Scientist: The target is a bacterial Restriction system protein Mrr-like N-terminal domain-containing protein: MSKPDQIEVENVNHPDRRHNVDATKYQAVRKTLLEILPAKSPGLTQKQVQEQIKAKLPDELFPGGAKSGWWAKTVQLDLEAKSIIVRERTTPLRWYRS

The starting antibody Fv, numbered sequentially along each chain, is: VH: QVQLVQSGAEVKKPGSSVKVSCKASGGTLSSLSISWVRQAPGQGLEWMGWISFTYGKTNYAQKFQGRVIITADESSNTAYMELNSLKSEDTAVYYCAKEGEYNPGKYDSGPDNALAIWGQGTMVTVSS VL: DIVLTQTPLSLPVSLGDQASISCRSSQSIDEDDDDRSIHWYLQKPGQSPKLLIYKISNRASGVPDRFSGSGSGTDFTLKISRVEAEDLGVYFCSQNLEKARFTFGAGTKLELK

In silico complex, binder last:
């Protein structure tokens, strides 16, 4: 049996940790996140990210939007650790592309 | 499952130093970090500081800045907390604690920002 | 600095009672914050603290469903639907902060009348 490809992700909240996720799903979510996030402040809230991600992810990879919320957050934390997206400490919190 | 085992009780004189060890075992320990929390007799919990094993990064509570040194030995998965210039007010049980695991595959990512695993505690008594 | 104010400091109960413990934070917690949150610990006599509730409302592994957590903004609550003898001890709320920092409330002692 072949094993699915994996990619190691970071977490901006835990710079001492890494874990592996499915690379195909990661790349689909990364692409979608970079499409929806503004290039400048003000960014999107978590709710707006979750809604837009669920609506836009390919159904063959995320049937019925299953686990799209977990994937959105997982990829957000990775991209923020890599300084590709930025968190605004507003109320509510917001994210945009750096 | 990760377990934390601490060194034994100590009796110290004022002005001296104490170094308490905390050894982690079990589970996956490649990304280990440890917090230190103390509890004076009959009192509440007081966070002292934290260390990341891989990166050696530390953060200390302002109250202990300058008196506490937290170190780690990644090869033995052991953290150390050294408290200098001891006073009678430093008499307490000293705990090490670890944040919980990130739980992929659940909406709830787990207790990754809470102190999920605690050592048994080390009583340090400072008396003249 | 963030201050957590627990009330009451002592909560006398009879077995089978419902118990409610309040924790108020000096700073509002955003519900979408993926790091900062409120957690609850139980310390039984002579034991280390144990994680009870994390991220406001999630029970840690092995915690009975008679324990529930709730709250938003600055006001958070731990409830025990029917107190059992094994629930006696001191309850601490805690808030984590960025850079792996923590603060604790003063504690609430749950004890028999």
């Amino acid at each position: 049996m072949s094993k699915p490809d994996q990619i190691e992700v970071e977490n901006v909240n835990h710079p001492d940790r890494r874990h592996n996720v499915d690379a195909t799903k990661y790349q689909a979510v990364r692409k979608t996140l970079l499409e929806i996030l503004p290039a400048k402040s003000p960014g999107l809230t978590q709710k707006q990210v979750q809604e837009q991600i669920k609506a836009k992810l390919p159904d063959e990879l995320f049937p019925g939007g299953a686990k799209s919320g977990w994937w959105a957050k997982t990829v957000q934390l990775d991209l923020e650790a890599k300084s590709i997206i930025v968190r605004e400490r507003t109320t509510p919190l917001r994210w945009y592309r750096s | 499952q990760v377990q934390l085992v601490q060194s034994g009780a100590e009796v110290k004189k004022p002005g001296s130093s104490v170094k308490v060890s905390c050894k982690a075992s079990g589970g996956t320990l490649s990304s280990l970090s440890i917090s230190w929390v103390r509890q004076a007799p009959g009192q509440g919990l007081e966070w002292m500081g934290w260390i990341s094993f891989t990166y050696g990064k530390t953060n200390y509570a302002q109250k202990f800045q300058g008196r506490v040194i937290i170190t780690a030995d990644e090869s033995s998965n052991t953290a150390y907390m050294e408290l200098n210039s001891l006073k009678s007010e430093d008499t307490a049980v000293y705990y090490c604690a670890k944040e919980g695991e990130y739980n992929p595959g659940k909406y709830d990512s787990g207790p990754d920002n809470a102190l999920a695993i605690w050592g048994q505690g080390t009583m340090v008594t400072v008396s003249s | 600095d963030i201050v957590l104010t627990q009330t009451p400091l002592s909560l006398p109960v009879s077995l089978g009672d419902q118990a409610s413990i309040s924790c108020r934070s000096s700073q509002s917690i955003d519900e979408d914050d993926d790091d900062r949150s409120i957690h609850w610990y139980l310390q039984k006599p002579g034991q280390s603290p144990k994680l009870l509730i994390y991220k406001i409302s999630n029970r840690a592994s092995g915690v009975p469903d008679r324990f529930s957590g709730s709250g938003s903004g600055t006001d958070f609550t731990l409830k025990i639907s029917r107190v059992e003898a094994e629930d006696l001890g001191v309850y601490f709320c805690s808030q984590n902060l960025e850079k792996a920092r923590f603060t604790f409330g003063a504690g609430t002692k749950l004890e028999l009348k």

Colleague: Every structure and outcome here is computed rather than measured, so real binding may differ.

Scientist: What does heavy E99K with light D35T do in the first round?

Colleague: The pair ranks higher and becomes the best design so far. Heavy E99, in CDR-H3, forms a salt bridge with target R17. Lysine instead pairs with target D16 and hydrogen-bonds to H14, despite lying near the positive R17. Light 35 rests against target N13 either way, so the lysine seems the likelier contributor, though the mutations come together.

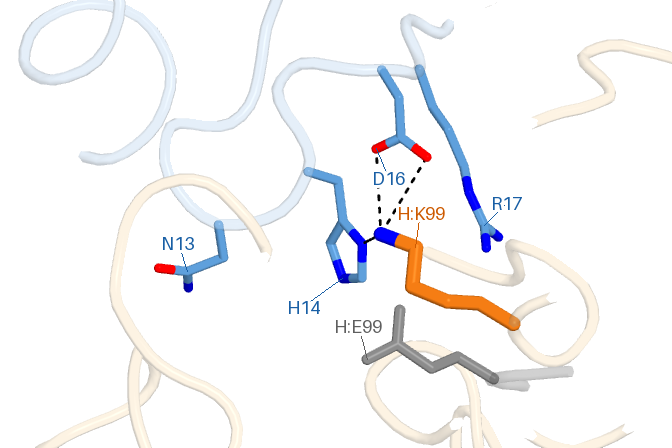
Heavy E99K beside target N13, H14, D16 and R17, with the old side chain gray, the new one orange and target residues blue. These views use one predicted model apiece and draw its polar contacts as dashes; the text follows the consensus of the predictions, so the two can differ.

Scientist: And heavy K99L with light K99Y?

Colleague: Predicted binding is reduced. Leucine gives up the heavy lysine's bonds to target H14 and D16. In CDR-L3, tyrosine lies against target N13, H14 and P15, where the light lysine only grazes the loop. That extra packing may not repay the lost polar bonds.

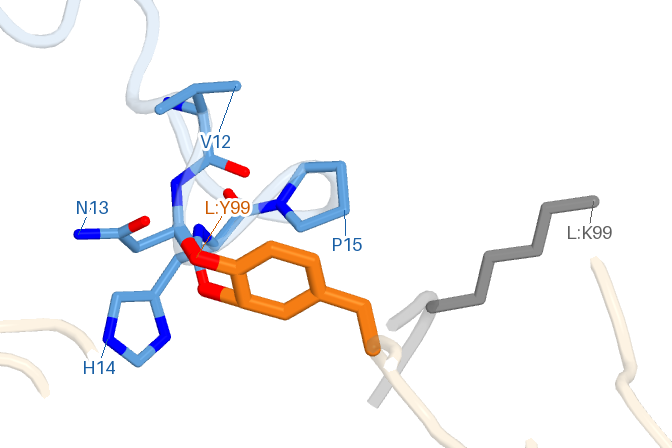
Light K99Y near target V12, N13, H14 and P15, with the old binder superimposed on the new pose.

Scientist: What about heavy Y55R/G100K?

Colleague: It comes out behind in the prediction. Heavy Y55, in CDR-H2, covers target D16, R17 and R18. Arginine trades that packing for a salt bridge to target E10 and puts a positive charge near R18. Heavy G100K also loses a backbone hydrogen bond to target R17, so either mutation could be responsible.

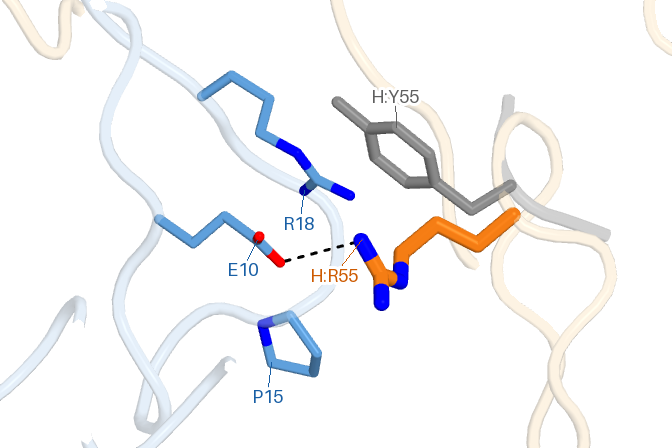
Heavy Y55R near target E10, P15 and R18, with the old binder overlaid on the new pose.

Scientist: How does heavy F53L with light T35D/A100M fare?

Colleague: It ranks much higher and is now the best design so far. Light A100 touches target P15, while the longer, flexible methionine reaches D16 too. Light 35 returns to aspartate, still against target N13, and heavy 53 has no lasting contact with either side chain. Elsewhere, heavy Y107 settles against target helix residues W70 and K73 and hydrogen-bonds to T74. Fuller coverage of both loop and helix may explain the gain, but no single mutation can take the credit.

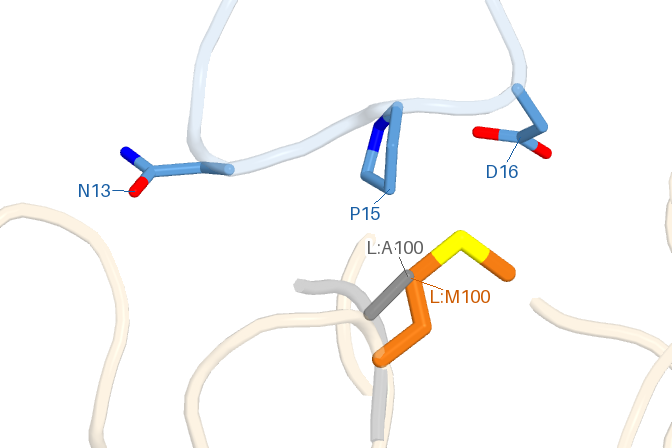
Light A100M with target N13, P15 and D16.

Scientist: What happens with heavy Y107L and light D34F?

Colleague: That design is expected to be a weaker binder. Leucine keeps none of the tyrosine's hold on target W70, K73, T74 and L77. Light D34, in CDR-L1, hydrogen-bonds to target N13 and forms salt bridges with K73 and R87, whereas phenylalanine merely leans on K73. The pose shifts, plausibly because two anchors go at once.

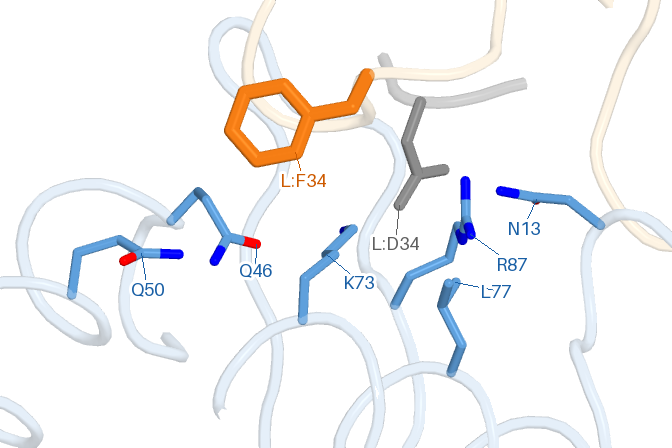
Light D34F among target N13, Q46, Q50, K73, L77 and R87.

Scientist: Next is heavy Y55E/P104G with light D35H.

Colleague: It falls far behind in the prediction. Glutamate replaces the tyrosine's packing with a salt bridge to target R18, and histidine gains hydrogen bonds to target N13 and R87. But glycine loses heavy P104's contact with target H19 and its backbone hydrogen bond to W70. Proline restricts the backbone, so removing it may loosen CDR-H3.

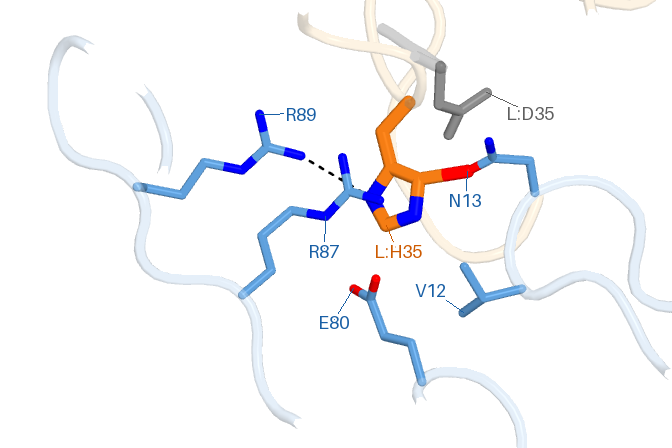
Light D35H with target V12, N13, E80, R87 and R89.

Scientist: And heavy Y55R paired with light R36L?

Colleague: Predicted binding is greatly reduced. This time the new arginine forms a salt bridge with target D16, while heavy K99 loses its own, perhaps through competition. Leucine removes the like-charge pairing of light R36 with target R89, but also most of their packing. Heavy Y107 loses its bond to target T74 as well.

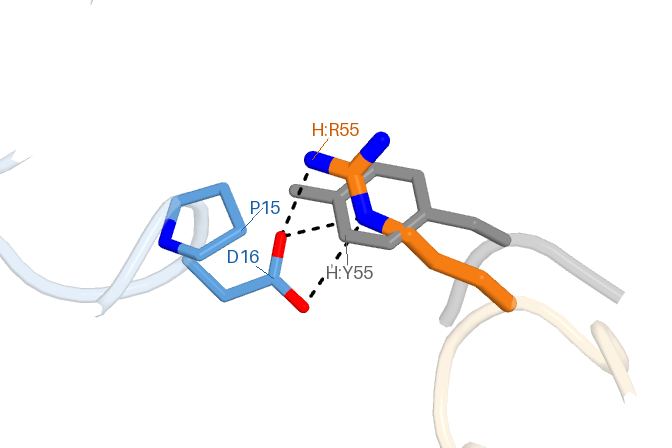
Heavy Y55R by target P15 and D16, with the old binder superimposed on the new pose.

Scientist: What about acids at both sites, heavy Y55D and light R36E?

Colleague: Together they are predicted to be very harmful. The salt bridges do form, heavy D55 with target R18 and light E36 with target R87 and R89. Yet the pose shifts, heavy Y102 loses target N11 and H14, and heavy P104 leaves H19. Matching charges locally seems not to compensate for unseating CDR-H3.

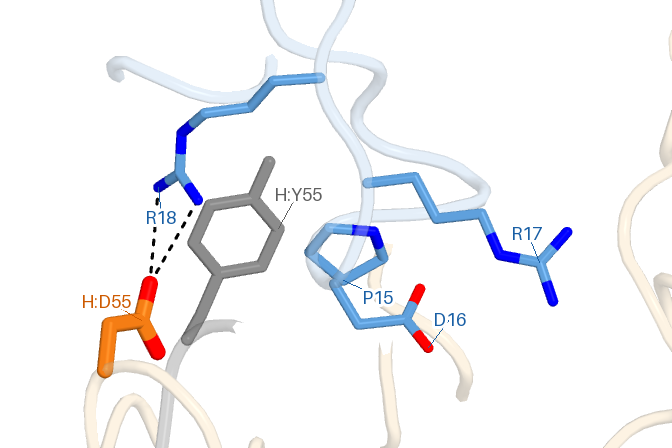
Heavy Y55D near target P15, D16, R17 and R18.

Scientist: Where does heavy Y55K/Y102Q land?

Colleague: Far below the best design so far in the ranking. Heavy Y102 hydrogen-bonds to target N11 and lays its ring against H14 and R17, while glutamine only brushes R17. Lysine at heavy 55 hardly reaches target R18. Heavy P104 and Y107 also lose their hydrogen bonds to the target helix, suggesting that the CDR-H3 contacts depend on one another.

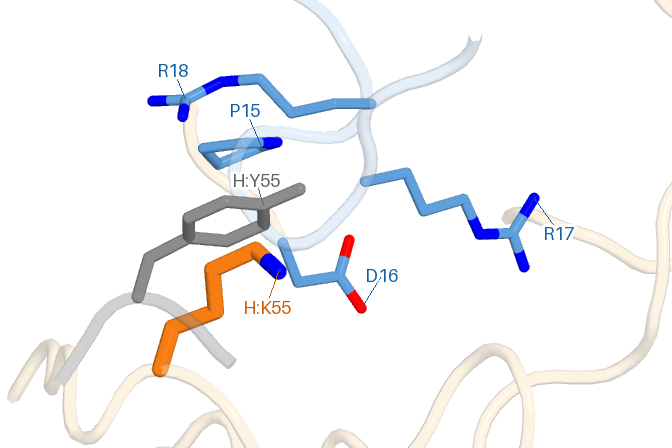
Heavy Y55K alongside target P15, D16, R17 and R18.

Scientist: How about heavy K99E/P111N with light M100Q?

Colleague: It ranks much lower, and the prediction finds no reliable pose, so the new contacts are unknown. The mutations remove both heavy K99 and light M100 from around target D16. Heavy P111 has no stable target contact but might shape its loop. The starting design also has glutamate at heavy 99, so that charge alone is an unlikely explanation.

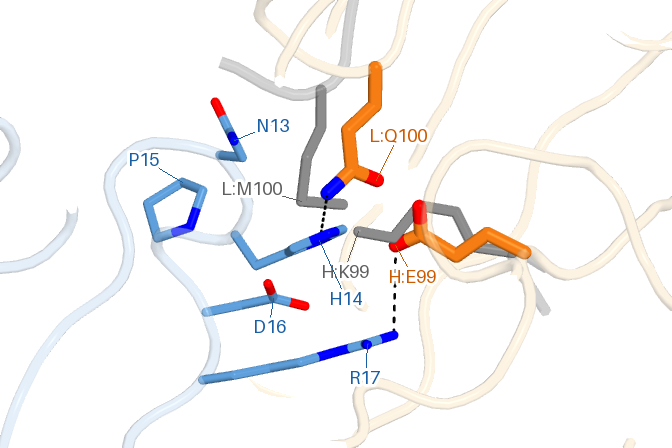
Light M100Q and heavy K99E with target N13, H14, P15, D16 and R17.

Scientist: What does light D34S/K99M do?

Colleague: It comes out behind in the prediction. Methionine gains packing and a backbone hydrogen bond with target V12, but the short, neutral serine keeps none of the aspartate's bonds to target N13, K73 and R87. The pose shifts, as it does in the round with light D34F, which suggests this acid helps position the binder.

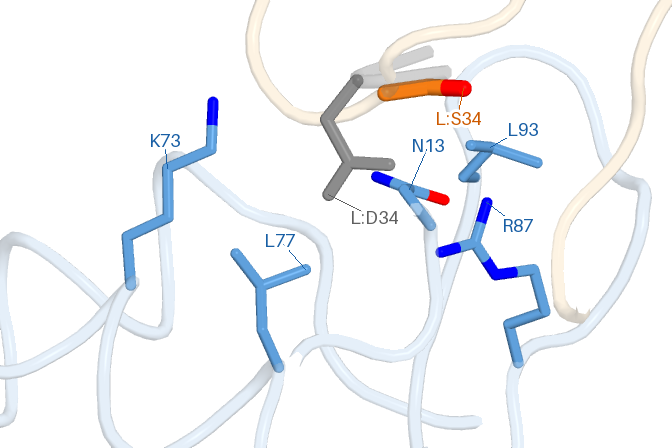
Light D34S with target N13, K73, L77, R87 and L93.

Scientist: And heavy Y55R/Y102D?

Colleague: This is expected to be a much weaker binder. Arginine keeps the packing on target D16 and R18, though it brings like charges together. Aspartate scarcely meets target R17 and loses N11 and H14, and the helix hydrogen bonds of heavy P104 and Y107 go again. The resemblance to the Y102Q round suggests that heavy 102 needs its ring, although heavy 55 changes in both.

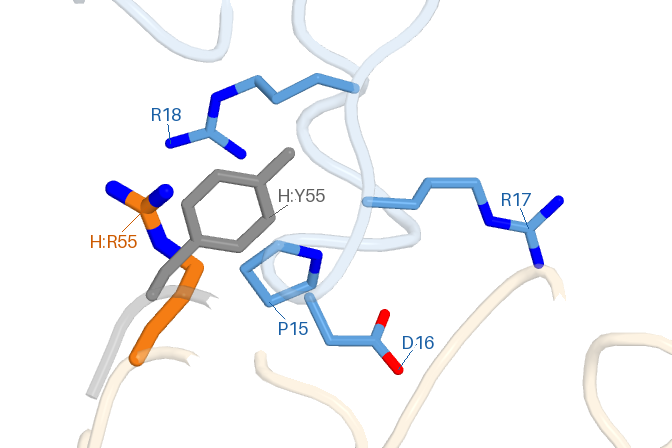
Heavy Y55R next to target P15, D16, R17 and R18.

Scientist: What comes of heavy L29S/L32I?

Colleague: Predicted binding is improved, making this the best design so far. Neither CDR-H1 position has a persistent target contact before or after in this comparison, so the contacts don't explain the gain. A change in loop shape is possible.

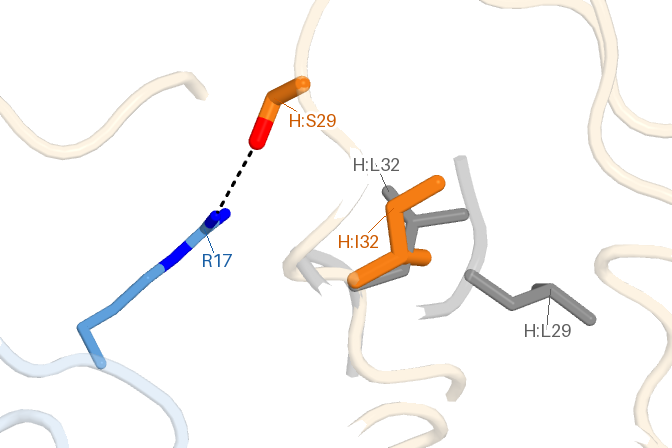
Heavy L29S/L32I near target R17, with the old binder overlaid on the new pose.

Scientist: And heavy S52I/D108G?

Colleague: The pair is predicted to be helpful and is carried forward. Heavy S52 touches only target D16, while isoleucine also meets P15, whose nonpolar ring suits it. Heavy W50 and Y55 give up their contacts with those target residues. Heavy 108 stays off the target, but its neighbor Y107 gains target H19, possibly because glycine lets the loop adjust. Either mutation could contribute.

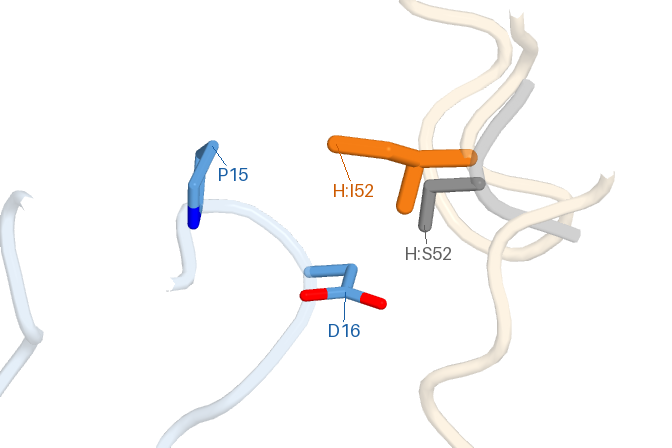
Heavy S52I against target P15 and D16.

Scientist: What about heavy S29P/D112A?

Colleague: It ranks far lower. In the best design so far, heavy S29 now hydrogen-bonds to target R17, and proline loses that bond. Alanine largely gives up heavy D112's packing against target H14. Heavy Y107 also loses target H19 and T74, so the disturbance appears to spread beyond the mutated sites.

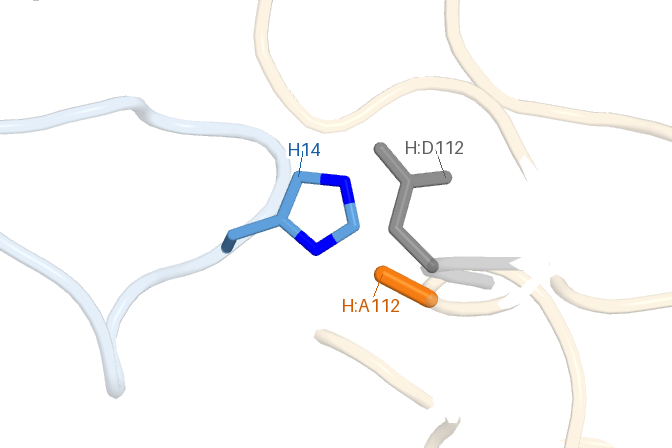
Heavy D112A beside target H14.

Scientist: Which design is best overall?

Colleague: The one with heavy L29S/L32I/S52I/F53L/E99K/D108G and light A100M. It ranks far higher than the start, and its interface is predicted with confidence.

Its sequence is: VH: QVQLVQSGAEVKKPGSSVKVSCKASGGTSSSISISWVRQAPGQGLEWMGWIILTYGKTNYAQKFQGRVIITADESSNTAYMELNSLKSEDTAVYYCAKKGEYNPGKYGSGPDNALAIWGQGTMVTVSS VL: DIVLTQTPLSLPVSLGDQASISCRSSQSIDEDDDDRSIHWYLQKPGQSPKLLIYKISNRASGVPDRFSGSGSGTDFTLKISRVEAEDLGVYFCSQNLEKMRFTFGAGTKLELK

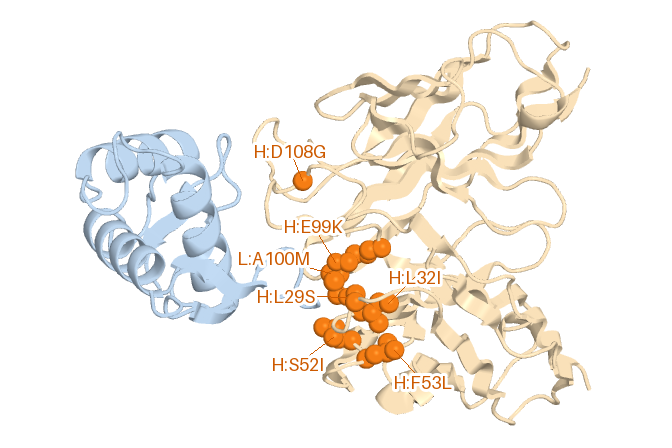
The whole final complex, with the target pale blue, the binder pale orange and side chains that differ from the start as orange spheres.

Scientist: So what does this target want from a binder?

Colleague: The predictions favor a close fit around the target loop from N11 to R18. That means lysine at heavy 99 for target H14 and D16, nonpolar side chains at heavy 52 and light 100 over P15, and tyrosines at heavy 55 and 102 against R18 and H14. Heavy S29 and D112 add contacts to target R17 and H14. On the target helix, they favor heavy P104 at W70 and a tyrosine at heavy 107 that both packs and hydrogen-bonds to T74. The target's basic patch suits acids, with light D34 between K73 and R87 and light D33 at R89.

They disfavor neutralizing light 34, loosening CDR-H3, and trading the tyrosines for charged or smaller side chains, even when a new salt bridge forms. Since every round combines mutations, each single-position preference remains an inference.